# Substitutions in a minibinder against ATP synthase subunit delta

Target, bacterial ATP synthase subunit delta: MANLSSQKYSNIARPYALAAFEVASKKQQLAEWKAFLDSASDIANDPTVSKLLTNPEMTAQRLNALFSEVLASLLDDERRNFLRLLAQNQRLMVLPEIAELYRAYLAKLEKISSVRIITAIEITNEIKQNLARALTKRMQREVTIECEINPSILGGAIIHIGDRVIDGSIRGKLTRLYTNLTS

Starting binder: MSEKEKIRRRATILTKLMMYAERKIEEGDEYIDDGKELKRLLEKNLRKLRKNNPAVYREFLKIYAEAQQ

Computed backbone of the complex, before any changes:
């Protein structure tokens, strides 16, 4: 798909992608919606279908029938309604951008659900599990914890959540104190 | 995604589209003309694929033949 076409539809696609992601999150069907949107995007990107999407003789009803039958194994009532809404609003050609945004939202969720913890010494599996439980409760989502040992932090922990860093190490505390005393 | 997976996905969609078109023609309902037009367009694009992207074309033939069993 050409980059210019993708850029043209991004603003139109965003509300649909957000709605899909919200429904999928609420129903705990993030993977099912991904499969549905990826397949729907593949149909919309097919050169034959792309011609039909721009054909003024193709009604919303006819396009909805095509997409719904080809995607039948991936549909439930909500995904069927999603297709019908896009067809009625003449927005089926936006499906590739919707799928792209949805995948970006999934990638972001995975990133902020991935926690890397750096400690000066190895922690026990019990402590690791307690940390996972506490973080899951605090962040209100299941997290994956990766532990790393770096004795140079002297003690405490450095916690990475996506791009965010919480530096609770003894090294970090001493560095900040030094900086404050010399400024 | 691997190149092999991309080829399989494209070929799978082509197979589903062809089968949809053939079903509409066979059923003879209000969508019969849609089926005929879709099949004609798919065959035109498949001739282009045979020349321009034979890997996808061959995978389509394989998947389509399996679906006919």
């Amino acid at each position: 798909m050409a980059n210019l076409s993708s850029q043209k539809y991004s603003n139109i696609a965003r509300p649909y992608a957000l709605a899909a992601f919200e429904v999928a999150s609420k129903k705990q069907q993030l993977a099912e919606w991904k499969a549905f949107l990826d397949s729907a995007s593949d149909i919309a990107n097919d050169p034959t279908v792309s011609k039909l999407l721009t054909n003024p003789e193709m009604t919303a009803q006819r396009l909805n029938a095509l997409f719904s039958e080809v995607l039948a194994s991936l549909l439930d009532d909500e995904r069927r309604n999603f297709l019908r809404l896009l067809a009625q609003n003449q927005r089926l050609m936006v499906l590739p951008e919707i799928a792209e945004l949805y995948r970006a939202y999934l990638a972001k969720l995975e990133k902020i659900s991935s926690v890397r913890i750096i400690t000066a010494i190895e922690i026990t599996n019990e402590i690791k599990q307690n940390l996972a439980r506490a973080l899951t409760k605090r962040m209100q989502r299941e997290v994956t914890i990766e532990c790393e040992i770096n004795p140079s932090i002297l003690g405490g922990a450095i916690i990475h959540i996506g791009d965010r860093v919480i530096d609770g190490s003894i090294r970090g505390k001493l560095t900040r104190l030094y900086t404050n005393l010399t400024s | 995604m691997s190149e092999k997976e991309k080829i399989r996905r494209r070929a799978t969609i082509l197979t589903k589209l062809m089968m949809y078109a053939e079903r509409k023609i066979e059923e003879g309902d209000e969508y019969i003309d849609d089926g005929k037009e879709l099949k004609r367009l798919l065959e035109k694009n498949l001739r282009k694929l045979r020349k321009n992207n034979p890997a996808v074309y061959r995978e389509f033939l394989k998947i389509y033949a399996e679906a006919q069993q």

All structures here are computed, and every effect on binding is an estimate that no experiment has checked.

1. What do D34→N and E37→Q do to the starting binder, the first template? Result: Predicted affinity falls, so the template stays. In helix 2, N34 still rests against target R62 but loses the salt bridge, while Q37 only grazes target L52 and N55. The missing charge pair is a likely cause, though other contacts shift too, and binder Y31 loses its hydrogen bond to target Q61.

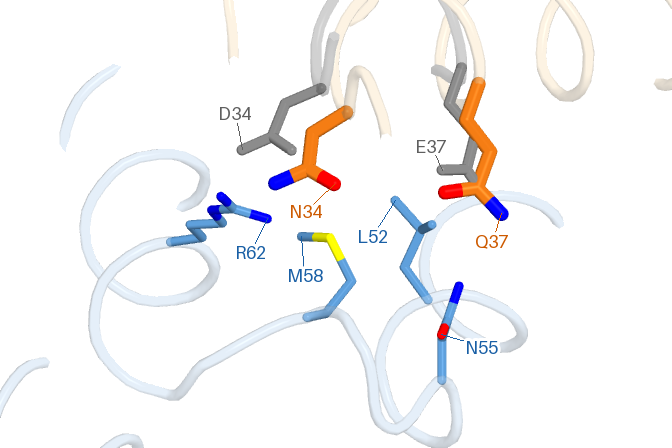
D34→N and E37→Q, with old side chains in gray, new ones in orange and target L52, N55, M58 and R62 in blue. The close-ups each come from a single predicted structure, whose polar contacts are dashed; the text follows the consensus of the predictions, so the two can differ.

2. How does a variant with R9→E and E30→D fare? Result: It comes out far behind in the prediction and is dropped. In the template, R9 in helix 1 forms a salt bridge with target D42, and loop residue E30 just brushes target Q61. The variant cannot be placed reliably, but putting an acid opposite D42 plausibly turns attraction into repulsion.

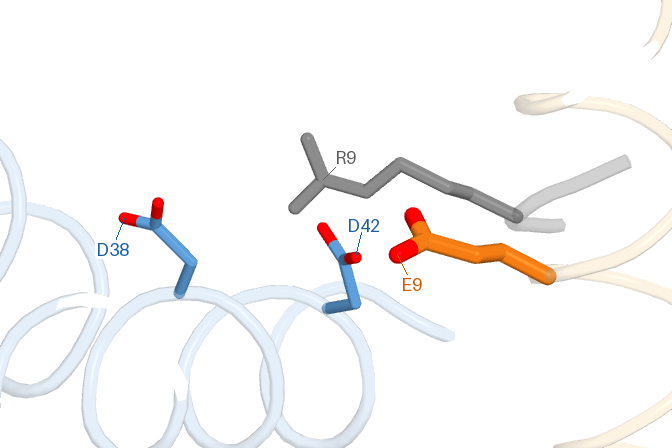
R9→E with target D38 and D42.

3. What follows from K16→L and L41→M? Result: The modelled interaction gets stronger, and this variant becomes the template. In helix 1, L16 meets target V70 as lysine did, without bringing a charge to that nonpolar side chain. In helix 2, M41 keeps leucine's contact with target T48 and also reaches K51 and L52. The longer, flexible methionine may fill this patch better, though either substitution could supply the gain.

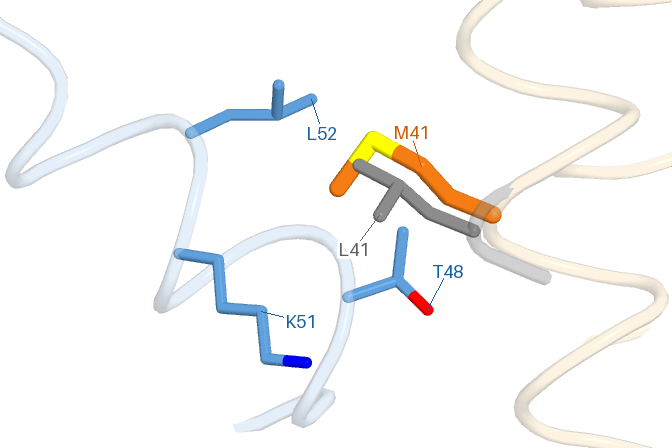
L41→M with target T48, K51 and L52.

4. What is the effect of L38→K with N45→H? Result: Predicted affinity falls sharply, and neither is kept. In the template's helix 2, L38 lightly touches target T48, L52 and L66, and N45 skims target D46, P47 and T48. No dependable binding arrangement emerges for the variant. A charge beside the two target leucines may be costly, but the histidine could also contribute.

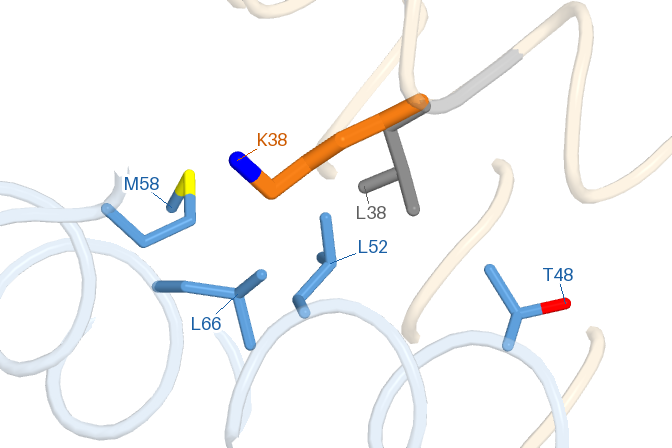
L38→K, overlaid on the template's pose, with target T48, L52, M58 and L66.

5. How do R9→Q and M41→K compare with the template? Result: They make a much poorer predicted binder, which is set aside. Q9 still touches target D42, but a neutral hydrogen bond replaces the salt bridge. K41 keeps target T48 and loses K51 and L52, perhaps because its charge suits neither another lysine nor a leucine. Both losses may matter.

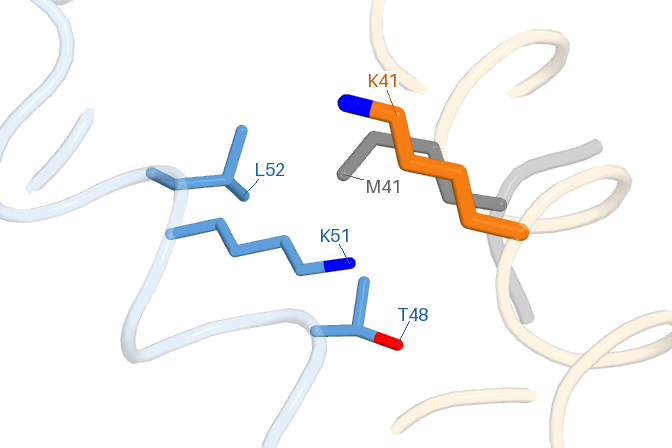
M41→K beside target T48, K51 and L52.

6. What happens with N45→Q and L61→M? Result: Predicted affinity rises, and both enter the template. One methylene longer than asparagine, Q45 turns glancing contacts into hydrogen bonds with target D46 and T48 and lies against P47. Binder position 61, in helix 3, has no lasting target contact before or after. Glutamine is thus the likelier source of the gain, although it is not tested alone.

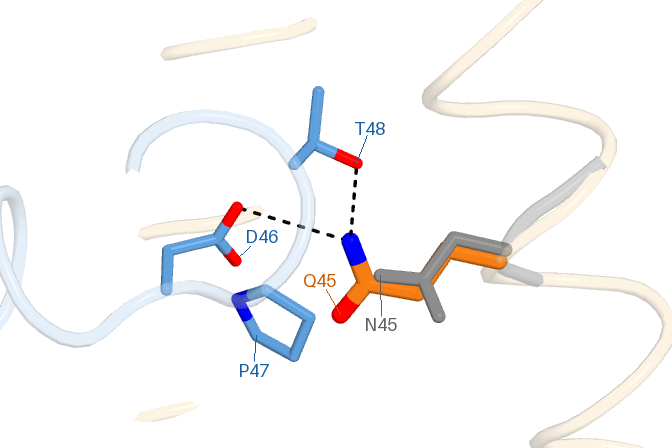
N45→Q with target D46, P47 and T48.

7. Where do L16→Y and L38→V leave the design? Result: Predicted affinity is about level, and the template is retained. Y16 only brushes target V70, where leucine sat more firmly. The smaller V38 stays in light contact with target T48 and L52 but no longer reaches L66. Both positions seem to allow some variation among uncharged side chains.

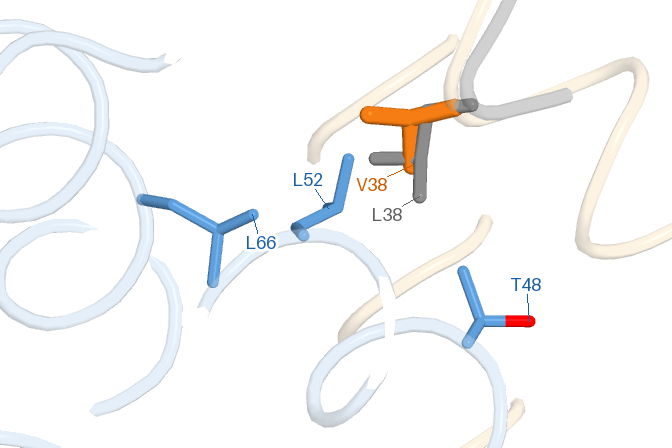
L38→V with target T48, L52 and L66.

8. What comes of K24→H and Q45→W? Result: The modelled interaction gets much weaker, so both are discarded. The template's K24, in helix 1, pairs with target E69, and its Q45 hydrogen-bonds to target D46 and T48. The variant's placement is uncertain, but mostly neutral histidine is unlikely to sustain the salt bridge, and bulky tryptophan lacks glutamine's amide.

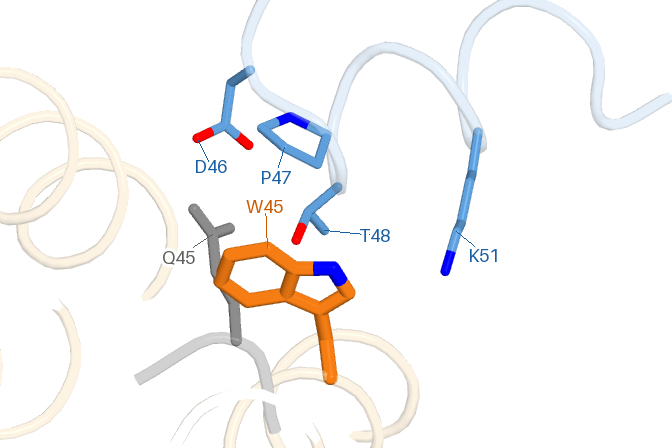
Q45→W with target D46, P47, T48 and K51.

9. How does the binder respond to Y20→R and Q45→L? Result: This variant finishes far behind in the prediction, leaving the template in place. Before the change, Y20 in helix 1 lies across target A65, L66, E69 and V70. The variant yields no trustworthy complex. Arginine probably covers that largely nonpolar patch less well than a ring, and leucine's side chain cannot make the hydrogen bonds of binder Q45.

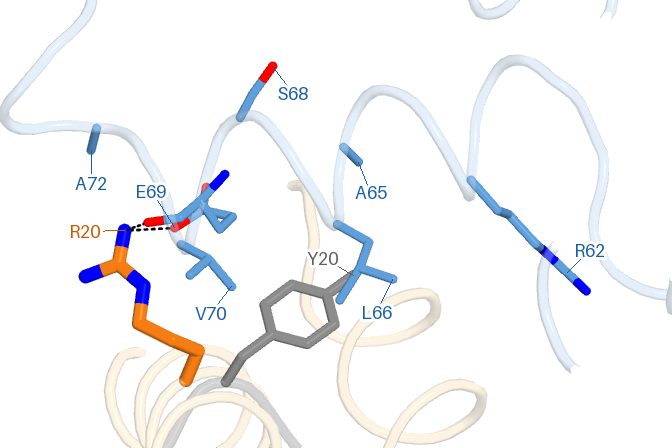
Y20→R with target residues including A65, L66, E69 and V70.

10. What if L16→R is paired with Q45→S? Result: Predicted affinity falls steeply, and the pair is not adopted. R16 keeps contact with target V70 and adds a hydrogen bond to its backbone. S45, however, gives up the hydrogen bonds to target D46 and T48 and the contact with P47, merely grazing T48. Serine appears too short, though a cost from arginine cannot be excluded.

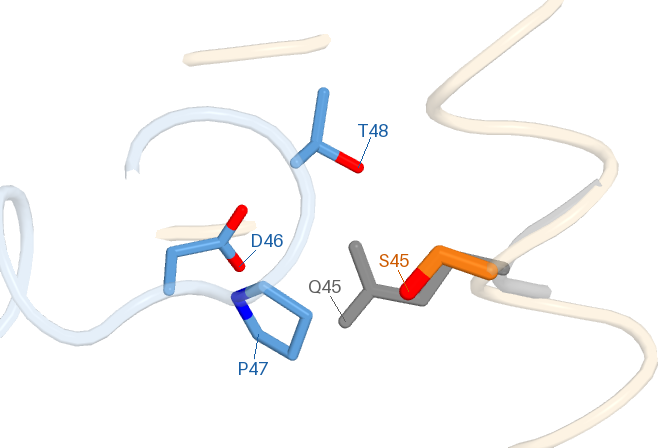
Q45→S with target D46, P47 and T48.

11. What do Y20→M and K24→N do together? Result: The variant is a far poorer predicted binder, and the template stands. The substitutions remove the ring that covers target L66 and V70 and the lysine that pairs with target E69. With no reliable model of the new contacts, the loss could reflect less packing, less charge attraction or both.

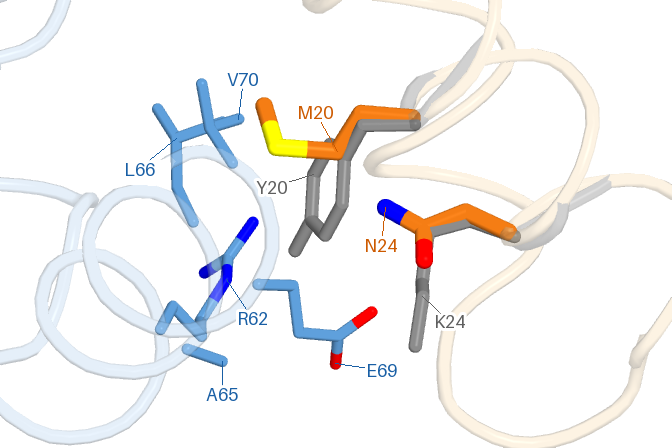
Y20→M and K24→N, overlaid on the template's pose, with target R62, A65, L66, E69 and V70.

12. How does the combination of L14→A and L38→Y turn out? Result: The modelled interaction becomes far weaker, and neither carries forward. In the template, L14 in helix 1 only skims target D46, as L38 does target T48, L52 and L66. These faint contacts explain little, and the variant's position is unresolved. Tyrosine might crowd the interface, or the leucines might support the binder's own fold.

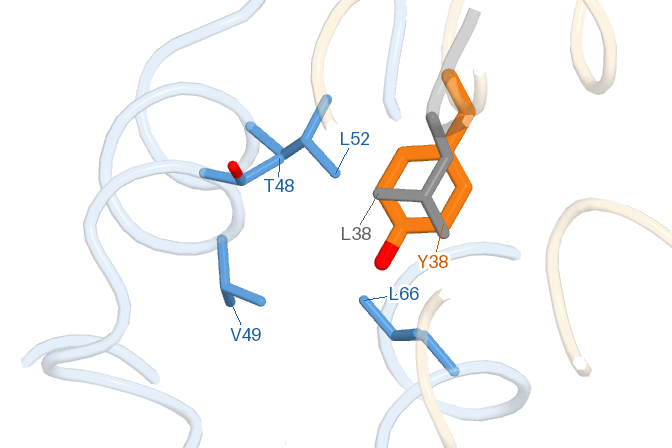
L38→Y with target T48, V49, L52 and L66.

13. What changes with K48→R and E59→M? Result: The variant comes out ahead in the prediction and becomes the template. In helix 2, R48 approaches the likewise positive target K51, whereas lysine had no persistent contact. Binder position 59, in helix 3, makes no regular target contact in either form. The contacts do not explain this gain.

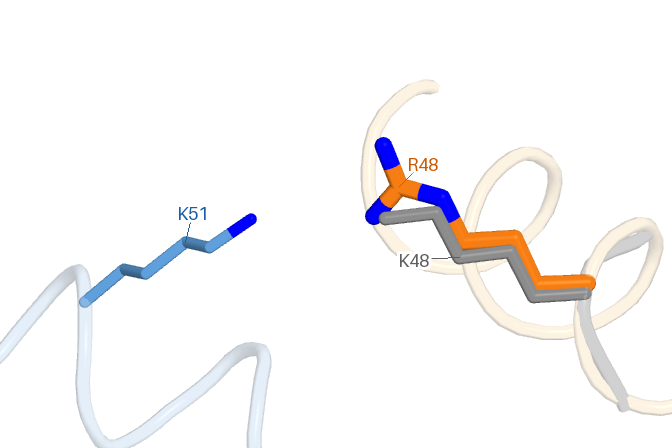
K48→R with target K51.

14. What is the outcome of M41→K with Q45→S? Result: Predicted affinity falls a long way, so the template is unchanged. K41 loses target K51 and L52, while S45 loses target D46 and P47 and its hydrogen bond to T48. Both now touch only T48, suggesting that helix 2 has given up much of its hold on this patch.

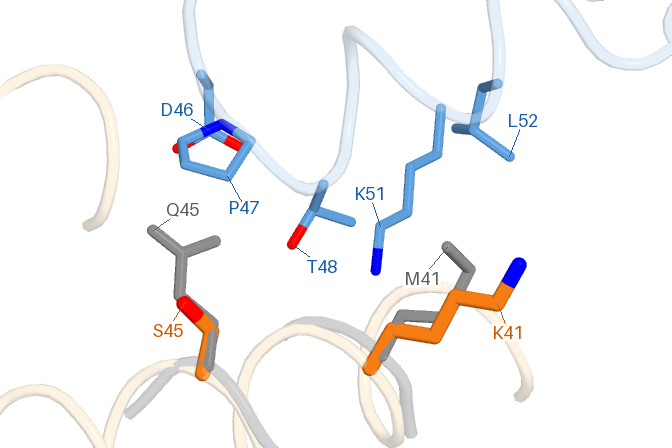
M41→K and Q45→S with target D46, P47, T48, K51 and L52.

15. And what about M41→E with Q45→S? Result: This variant also lands far behind in the prediction and is dropped. Glutamate could in principle pair with target K51, but no credible arrangement emerges to show it. Alongside serine, neither charge at binder position 41 seems to make up for methionine's packing and glutamine's hydrogen bonds.

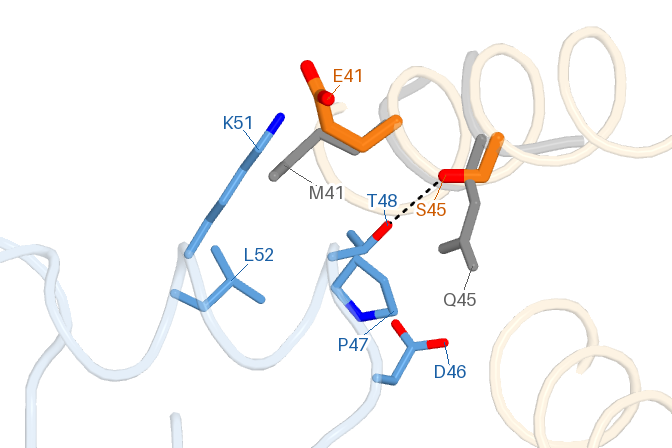
M41→E and Q45→S with target D46, P47, T48, K51 and L52.

16. How do R9→N and M41→L affect the design? Result: They give a much poorer predicted binder and are not retained. Short, neutral N9 scarcely reaches target D42, so the salt bridge is gone. L41, the starting residue, again meets target T48 without K51 or L52. Shorter reach may hurt at both sites, but their shares cannot be separated.

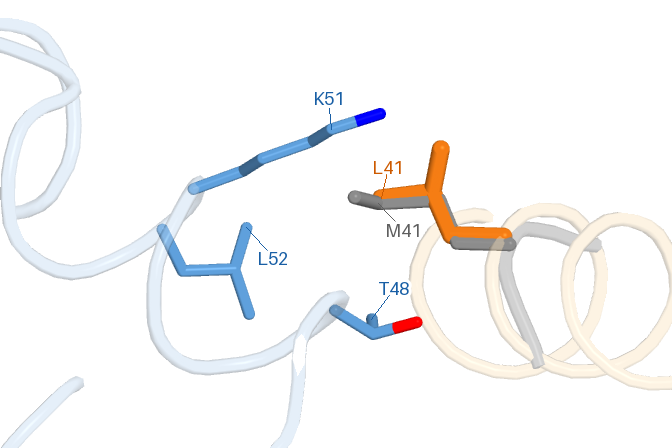
M41→L with target T48, K51 and L52.

17. What happens when R23→Y accompanies Y31→T? Result: The modelled interaction gets far weaker, and the template is kept. There, R23 in helix 1 forms a salt bridge with target E69, while Y31 in helix 2 hydrogen-bonds to target Q61 and leans on R62 and A65. The variant has no well-defined placement, but tyrosine lacks arginine's charge, and threonine is probably too small to replace the ring.

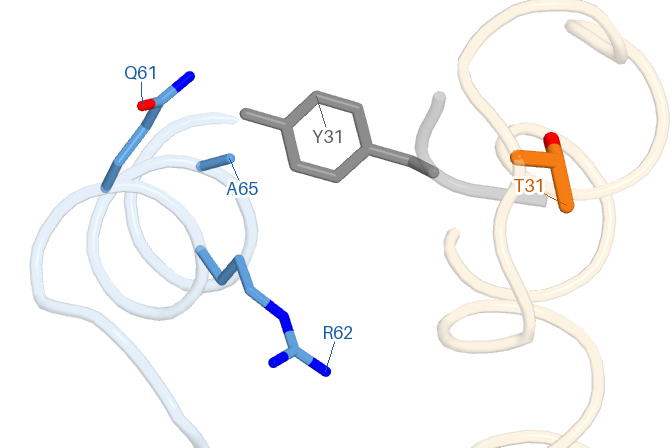
Y31→T, overlaid on the template's pose, with target Q61, R62 and A65.

The best design overall is variant 13, a far better predicted binder than the start, with a confidently modelled interface. It carries K16→L, L41→M, N45→Q, K48→R, E59→M and L61→M.

Final binder: MSEKEKIRRRATILTLLMMYAERKIEEGDEYIDDGKELKRMLEKQLRRLRKNNPAVYRMFMKIYAEAQQ

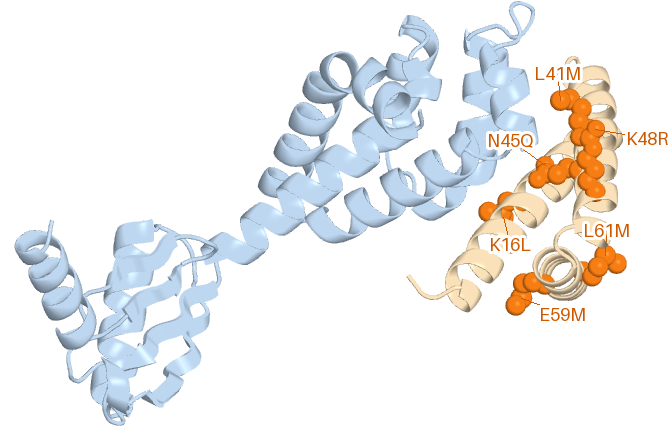
The final complex, with the target in pale blue, the binder in pale orange and side chains that differ from the start as orange spheres.

What does this target want from a binder? Because the substitutions come in pairs, preferences at single positions are inferences. On helix 1, the predictions favor positive side chains flanking a nonpolar middle. Binder R9 pairs with target D42, and binder R23 and K24 with target E69. Between them, binder I13, L16, L17 and the aromatic Y20 cover a surface that includes target I43, V49, L66 and V70.

On helix 2, they favor Y31 against target Q61, R62 and A65, and an acid at binder position 34 opposite target R62. Around target T48, which binder L42 also contacts, they favor a long nonpolar methionine at position 41 and a glutamine at 45, long enough to hydrogen-bond to target D46 and T48. Binder R48, M59 and M61 accompany gains without any evident favorable contact.

The predictions argue against neutralizing or reversing the salt-bridging charges, removing the rings at binder positions 20 and 31, placing a charge at 41, putting lysine or tyrosine at 38, or trading Q45 for a short or nonpolar side chain.